# Shaping a minibinder against a SitI3 family protein

A tryptophan on a loop is the landmark of this site, beside a stretch of beta sheet bearing aromatic and charged side chains. The target is a SitI3 family protein from an unclassified Lentzea, and the binder is a helical protein of 78 residues.

Target: MALSYSLDIATTLPADQVARRLPVLPGDPEVTLGQLLEGVAVAEGTWVRVGPAKPRPWSVVESDLGFAPTVWVVFRLSKENDITRQLDAVVRRTVEVLDQVPGDAVLHFDYEVVWLVRRGGELSLNDRDDIWTPARLASVGQRPHRRGTPSFS

Starting binder: NVRERLKRRALRIAEAALQAGLTPEELAEVFAARGIPDDIVKDALNEFFDEVFGGQDTSEIREEILDEFRERARRRRR

In silico complex, binder last:
């Protein structure tokens, strides 16, 4: 089964400008902006794509979290490589890109589990310790945050 | 009601799959793993294609996805 995580952001930046702000991590190949907009594998085979978000009648981010995303970043995990390392990297890419892209945001697994929310500049992390392991908390570092997020209905 | 909730879930899965570049086979696997009934999946895919691709001819890809869903769902139920 395919595993994908999405970072949805309400920002004035267009998708290509969000893509330019994604961090380059150890082991990443050189990739072009066009590749990020169409989808490309980076370190560990994690497939990354950035695109414009469209309002949908079925959107739970707006209905349940109270903001309308304008850009999404999708991370599709490679089954051939370590899932824990890929998720550690997804978290690192998320917090680092959010440093460069202002606005409300949510990182979630398949619209089922909220991992992280930013609202009004305040960061909240899901309270599950199996999600926010010591390694992932280290990627958050000294950024102020609270534990506990809204859930999708 | 339960049917409407499952249909909205299927719509979200379809949208996430499009964003993530999943093949029809991969999408069918996700629907099967989530246990969403076939008739609800078909209903959701029809609405998804109408909303997302309205004004484009999607008949071939729609049929390909539905065919793959049926085959994968049967294999997982064996």
């Amino acid at each position: 089964m395919a595993l994908s995580y999405s970072l949805d952001i309400a920002t004035t930046l267009p998708a290509d400008q969000v893509a330019r702000r994604l961090p380059v991590l150890p082991g990443d190949p050189e990739v072009t902006l066009g590749q990020l907009l169409e989808g490309v594998a980076v370190a560990e085979g994690t497939w990354v794509r950035v695109g414009p978000a469209k309002p949908r009648p079925w959107s739970v981010v707006e209905s349940d979290l109270g903001f309308a995303p304008t850009v999404w970043v999708v991370f599709r995990l490679s089954k051939e490589n370590d899932i824990t390392r890929q998720l550690d990297a997804v978290v690192r890419r998320t917090v680092e890109v959010l440093d460069q892209v202002p606005g409300d945001a949510v990182l979630h697994f398949d619209y089922e589990v909220v991992w992280l929310v930013r609202r009004g500049g305040e960061l909240s992390l899901n309270d599950r310790d199996d999600i926010w392991t010591p390694a992932r908390l280290a990627s958050v570092g000294q950024r102020p945050h609270r534990r506990g997020t809204p859930s999708f209905s | 009601n339960v049917r409407e909730r499952l249909k909205r879930r299927a719509l979200r899965i379809a949208e996430a799959a499009l964003q993530a570049g999943l093949t029809p086979e991969e999408l069918a696997e996700v629907f099967a793993a989530r246990g969403i009934p076939d008739d609800i999946v078909k209903d959701a895919l029809n609405e998804f294609f109408d909303e997302v691709f309205g004004g484009q001819d999607t008949s071939e890809i729609r049929e390909e996805i539905l065919d793959e869903f049926r085959e994968r769902a049967r294999r997982r139920r064996r």

All structures are computed, and each verdict on binding is a prediction from a modelled interface, not a measurement. Every design mutates the baseline, the best binder so far, and is compared with it.

## Design 1

Q: Binder A16 rests on target Y111, E29 and V30 graze the target's N-terminus, and E47 brushes target W58. What does A16G/E29F/V30I/E47A do?

A: Predicted binding is essentially unchanged, so the baseline stays. F29 now meets target M1, but binder A33 loses M1 and G16 loses Y111. The gain and losses may cancel.

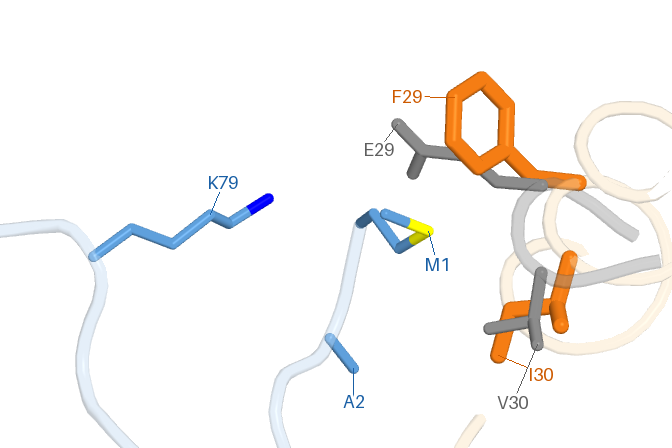
E29F/V30I near target M1 and A2, with old side chains gray, new ones orange and target residues blue. Dashes in these pictures mark polar contacts in a single prediction; the text goes by what most predictions agree on, which may be fewer bonds.

## Design 2

Q: Binder I13 has no steady partner, V30 grazes target M1 and A2, and R34 forms a salt bridge with target D110. How does I13L/V30I/R34K fare?

A: It is predicted to boost binding and becomes the baseline. I30 settles against target M1, while K34 pairs with target E112, which L13 brushes. Better hydrophobic packing or the relocated salt bridge could be responsible.

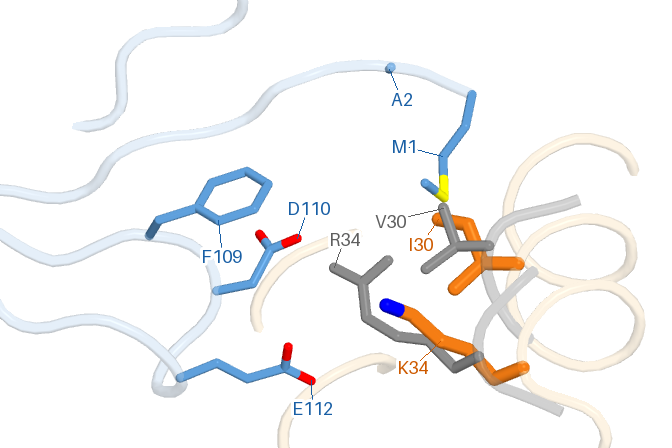
R34K/V30I with target M1, D110 and E112.

## Design 3

Q: Binder L11 lies against target W58, and E51 against target P57 and W58. What happens with L11W/E51F?

A: The pair is predicted to diminish binding sharply. Both aromatic replacements keep the same partners, so the contacts leave the drop unexplained.

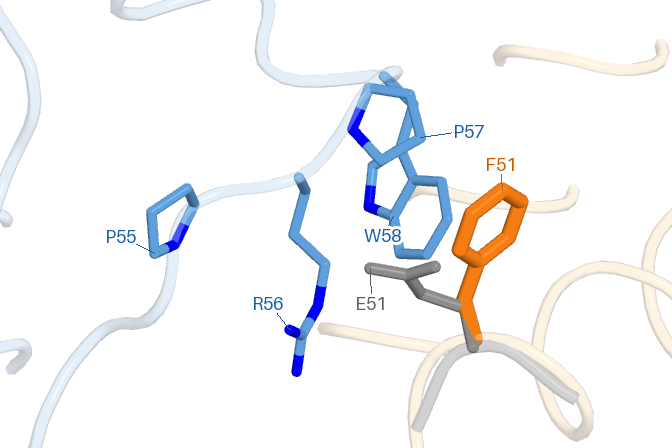
E51F beside target P57 and W58.

## Design 4

Q: Binder L11 touches target W58, while E47 only skims target P57 and W58. What about L11W/E47I?

A: Predicted binding is again greatly diminished. W11 still meets W58, I47 has no lasting contact, and binder E51 loses P57. Sharing L11W with design 3 suggests that tryptophan is too bulky here.

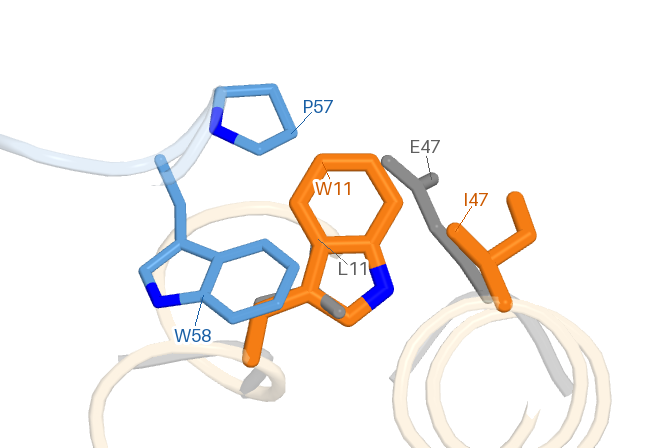
L11W/E47I near target P57 and W58.

## Design 5

Q: Binder E15 forms a salt bridge with target R56 and a hydrogen bond with W58. Q19 lies on target W72 and V74, L22 grazes target R76, and E51 meets target P57 and W58. What follows from E15I/Q19I/L22I/E51S?

A: These mutations are predicted to diminish binding severely. The isoleucines all find packing partners, but position 15 loses both polar bonds and S51 hardly reaches P57. Added hydrophobic surface apparently cannot replace that hold on the loop.

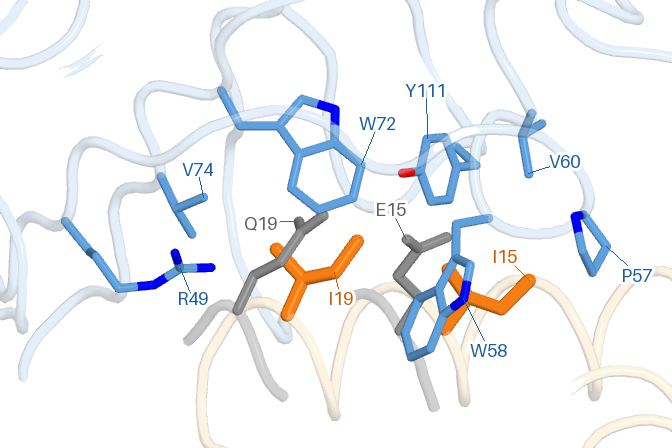
Q19I/E15I among target W58, W72, V74 and Y111.

## Design 6

Q: Binder L13 lightly touches target E112, and G21 skims target W47 and R76. What does L13I/G21L change?

A: Binding is expected to stay about level, and design 2 remains the baseline. L21 leans on target W47 and R49, while I13 loses contact. The effects may be small or offsetting.

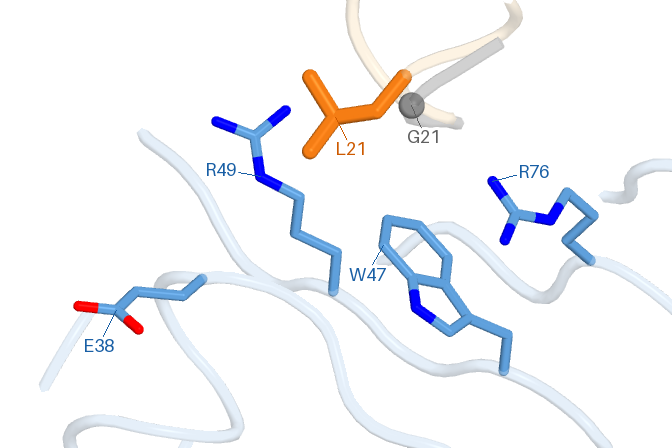
G21L beside target W47 and R49.

## Design 7

Q: Binder R8 hydrogen-bonds to the backbone of target P57, and the backbone of A20 to target R76. How does R8A/A20E compare?

A: It is predicted to diminish binding. E20 gains a hydrogen bond to target S4 and touches V74, but A8 loses the P57 bond. That loss, or partly burying a carboxylate, may be the cost.

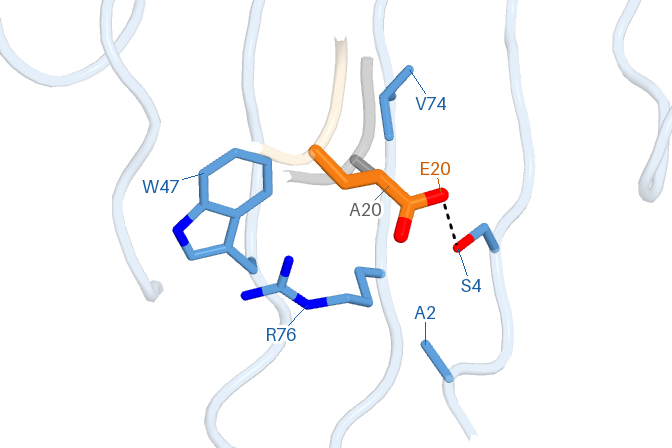
A20E with target S4, V74 and R76.

## Design 8

Q: Binder L11 and E51 lie against target W58, A16 grazes target D110 and Y111, and the L18 backbone bonds to target R49. What comes of L11F/A16G/L18Y/E51S?

A: Binding is predicted to diminish steeply. F11 touches target R56 and W58, and Y18 keeps the backbone bond, but binder E15 and F48 lose W58. A ring at 11 may again crowd the loop, and glycine may loosen the helix.

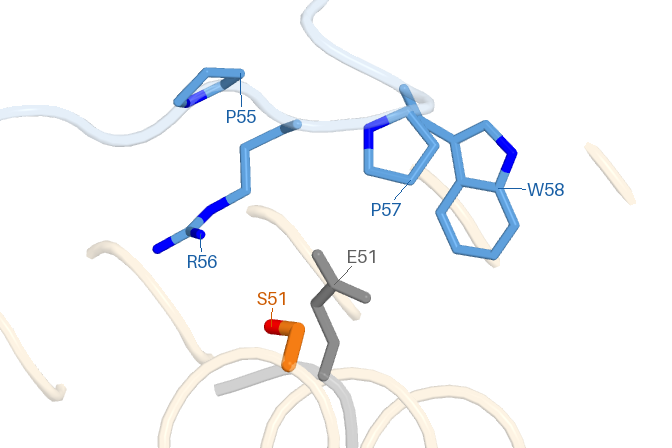
E51S near target R56, P57 and W58.

## Design 9

Q: Binder R8 bonds to the target's P57 backbone, and A20 through its own backbone to target R76. Where does R8V/A20S lead?

A: It leads to diminished predicted binding. S20 adds a backbone bond to target W47, but V8 gives up P57 and binder E15 loses its salt bridge to target R56. A looser hold on the loop is a plausible cause.

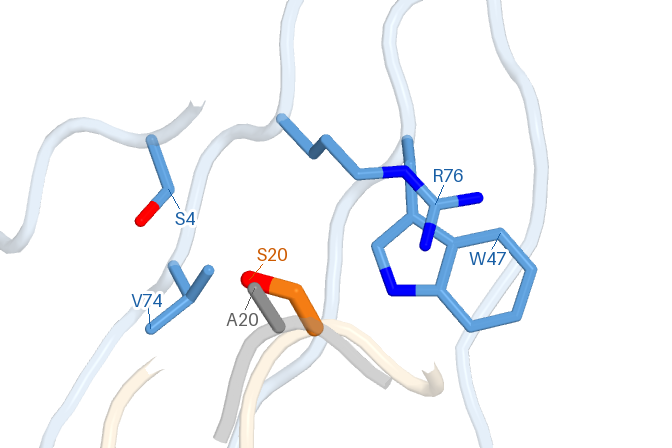
A20S beside target W47 and R76.

## Design 10

Q: Binder A20 bonds to target R76, which L22 grazes, and E47 skims target P57 and W58. What does A20N/L22I/E47D do?

A: The trio is predicted to diminish binding. N20 hydrogen-bonds to target S4, I22 nestles against target L3 and R76, and D47 loses touch. These contacts do not explain the decline, though position 20 may favor a tiny side chain.

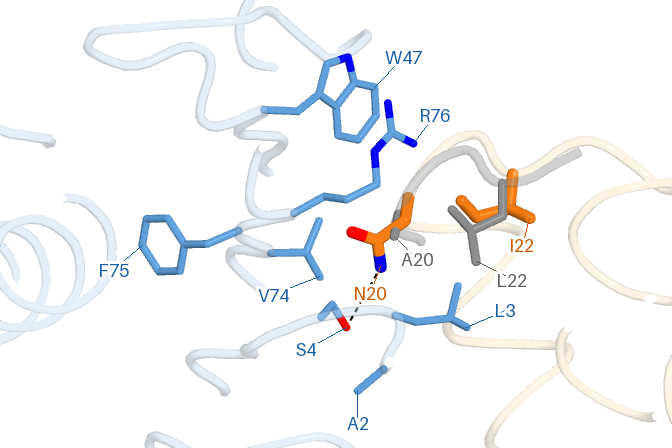
A20N/L22I with target L3, S4 and R76.

## Design 11

Q: Binder R8 bonds to target P57, A20 and L22 adjoin target R76, and K34 pairs with target E112. What about R8I/A20M/L22K/K34N?

A: Predicted binding diminishes. I8 finds target W58 and M20 finds target V74, but the P57 bond and the position 34 salt bridge vanish. K22 also brings a positive charge close to R76, which probably repels it.

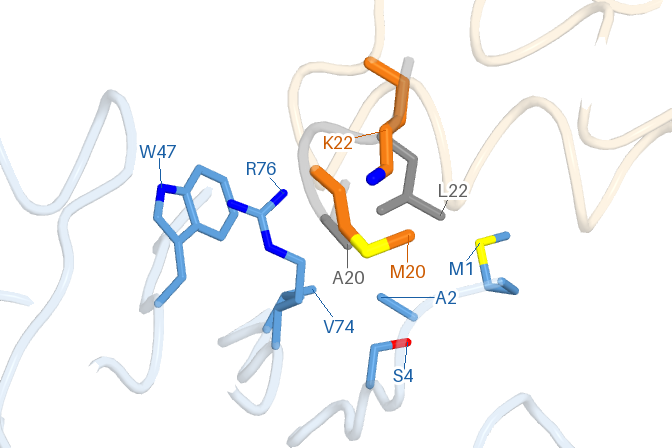
A20M/L22K near target V74 and R76.

## Design 12

Q: Binder L11 touches target W58, while Q19 covers target W72 and V74 and bonds through its backbone to target R49. How does L11I/Q19R fare?

A: This pair is predicted to boost binding and is carried forward. Both positions keep their partners, and R19 adds a salt bridge to target D8 and a hydrogen bond to Y111. Arginine seems well suited, with a long stem for packing and a polar tip, although I11 may contribute.

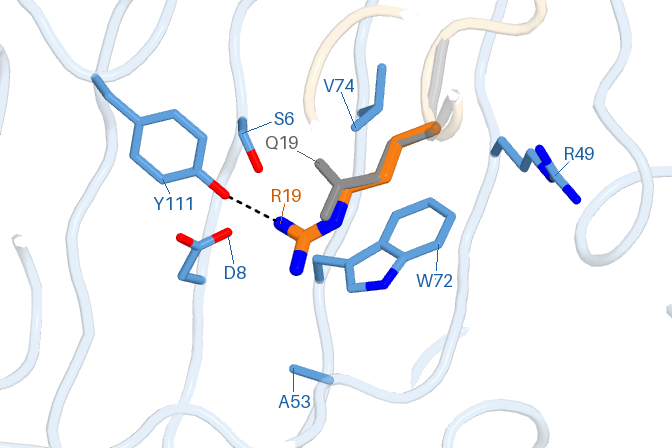
Q19R among target D8, W72, V74 and Y111.

## Design 13

Q: Binder R19 reaches target D8 and Y111, G21 skims target W47 and R76, K34 now only brushes target E112, and F48 lies on target W58. What results from R19M/G21A/K34Q/F48L?

A: The set is predicted to diminish binding. A21 meets W47, Q34 hydrogen-bonds to E112, and L48 retains W58. M19 still packs against the sheet but lacks arginine's polar bonds, a likely source of the loss.

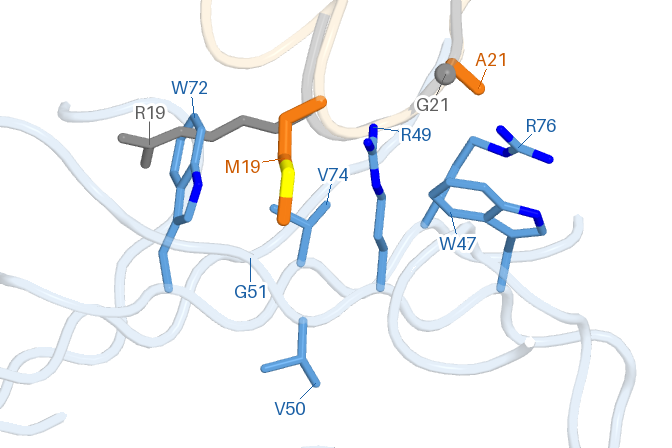
R19M/G21A with target W47, R49, W72 and V74.

## Design 14

Q: Binder A16 grazes target S4, D110 and Y111, while E51 pairs with target R56 and rests on P57 and W58. Binder I36 and R75 have no steady target partners. What does A16L/I36L/E51Y/R75A do?

A: Together they are predicted to boost binding, giving a new baseline. L16 fits against S4 and D110, Y51 covers P57 and W58, and L36 and A75 remain uninvolved. Fuller packing may outweigh the salt bridges lost at binder positions 51 and 19.

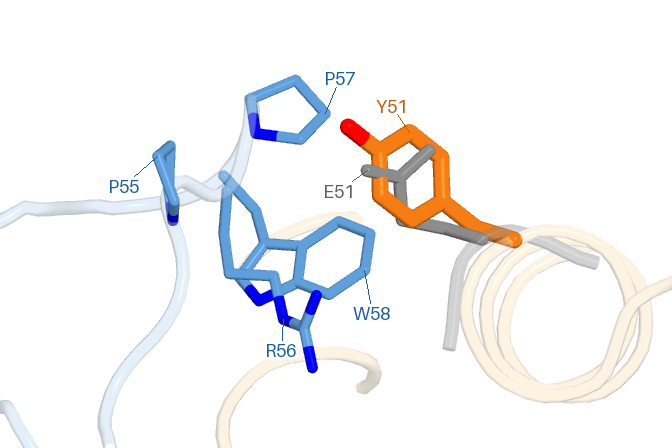
E51Y beside target R56, P57 and W58.

## Design 15

Q: Binder R19 lies over target W72 and V74 and bonds to R49 and Y111, while the A20 backbone holds target R76. What happens with R19D/A20R?

A: It is predicted to diminish binding greatly. R20 takes over the W72 and V74 surface and reaches target D8, while D19 pairs with target R56. Both positions lose their backbone bonds, suggesting that moving the arginine displaces the helix end.

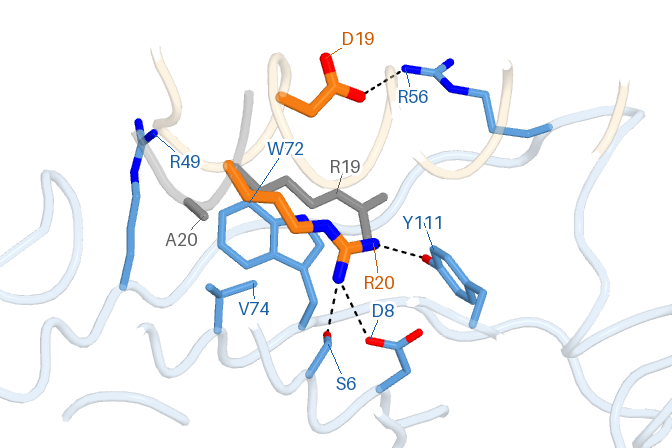
A20R/R19D among target D8, R56, W72 and V74.

## Design 16

Q: Binder R8 now rests on target W58, and E15 bonds to target R56 and W58. How does R8G/E15K compare?

A: Predicted binding is drastically diminished. No reliable binding arrangement emerges, so the new contacts are unknown. Lysine might repel R56, and glycine might destabilize the helix.

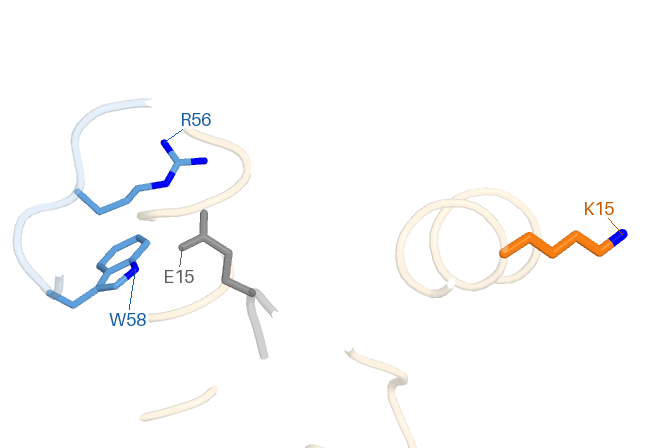
E15K laid onto the earlier design's pose, near target R56 and W58.

## What this target wants

Design 14 is the best overall, with predicted binding far above that of the start. It carries L11I/I13L/A16L/Q19R/V30I/R34K/I36L/E51Y/R75A.

Final binder: NVRERLKRRAIRLAELALRAGLTPEELAEIFAAKGLPDDIVKDALNEFFDYVFGGQDTSEIREEILDEFRERARARRR

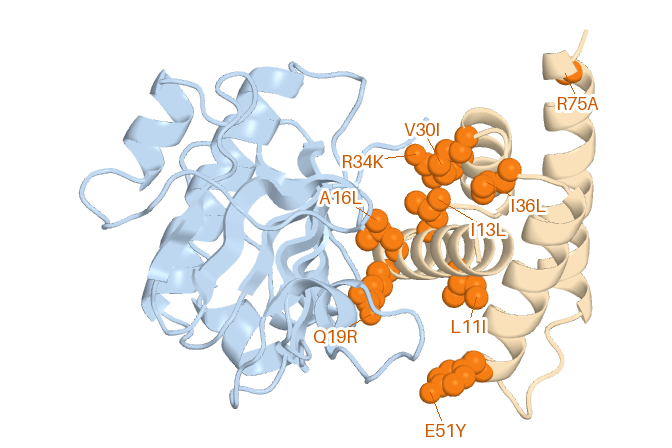
The final complex, with the target pale blue, the binder pale orange and side chains that differ from the start as orange spheres.

The predictions favor a binder whose first helix carries most of the interface. Binder R8, I11, R12 and E15 surround target W58, helped by F48, Y51 and V52 from the third helix. They favor a modest aliphatic side chain at 11, glutamate at 15 to pair with target R56, and arginine at 19 to span target W72 and V74 and bond to Y111.

Binder position 20 fares best as alanine, with the backbone of 18 to 20 bonding to target R49 and R76. Around the edge, the favored binder puts leucine at 16 against target S4 and D110, a hydrophobic residue at 30 against target M1, and positive charges at 9 and 34 facing the target's acidic D110 and E112 patch.

The predictions argue against aromatic rings at 11, larger residues at 20, a positive charge at 22, and replacing R8, E15 or R19. Because every design combines mutations, these preferences are inferences, and extra contacts alone do not ensure better predicted binding.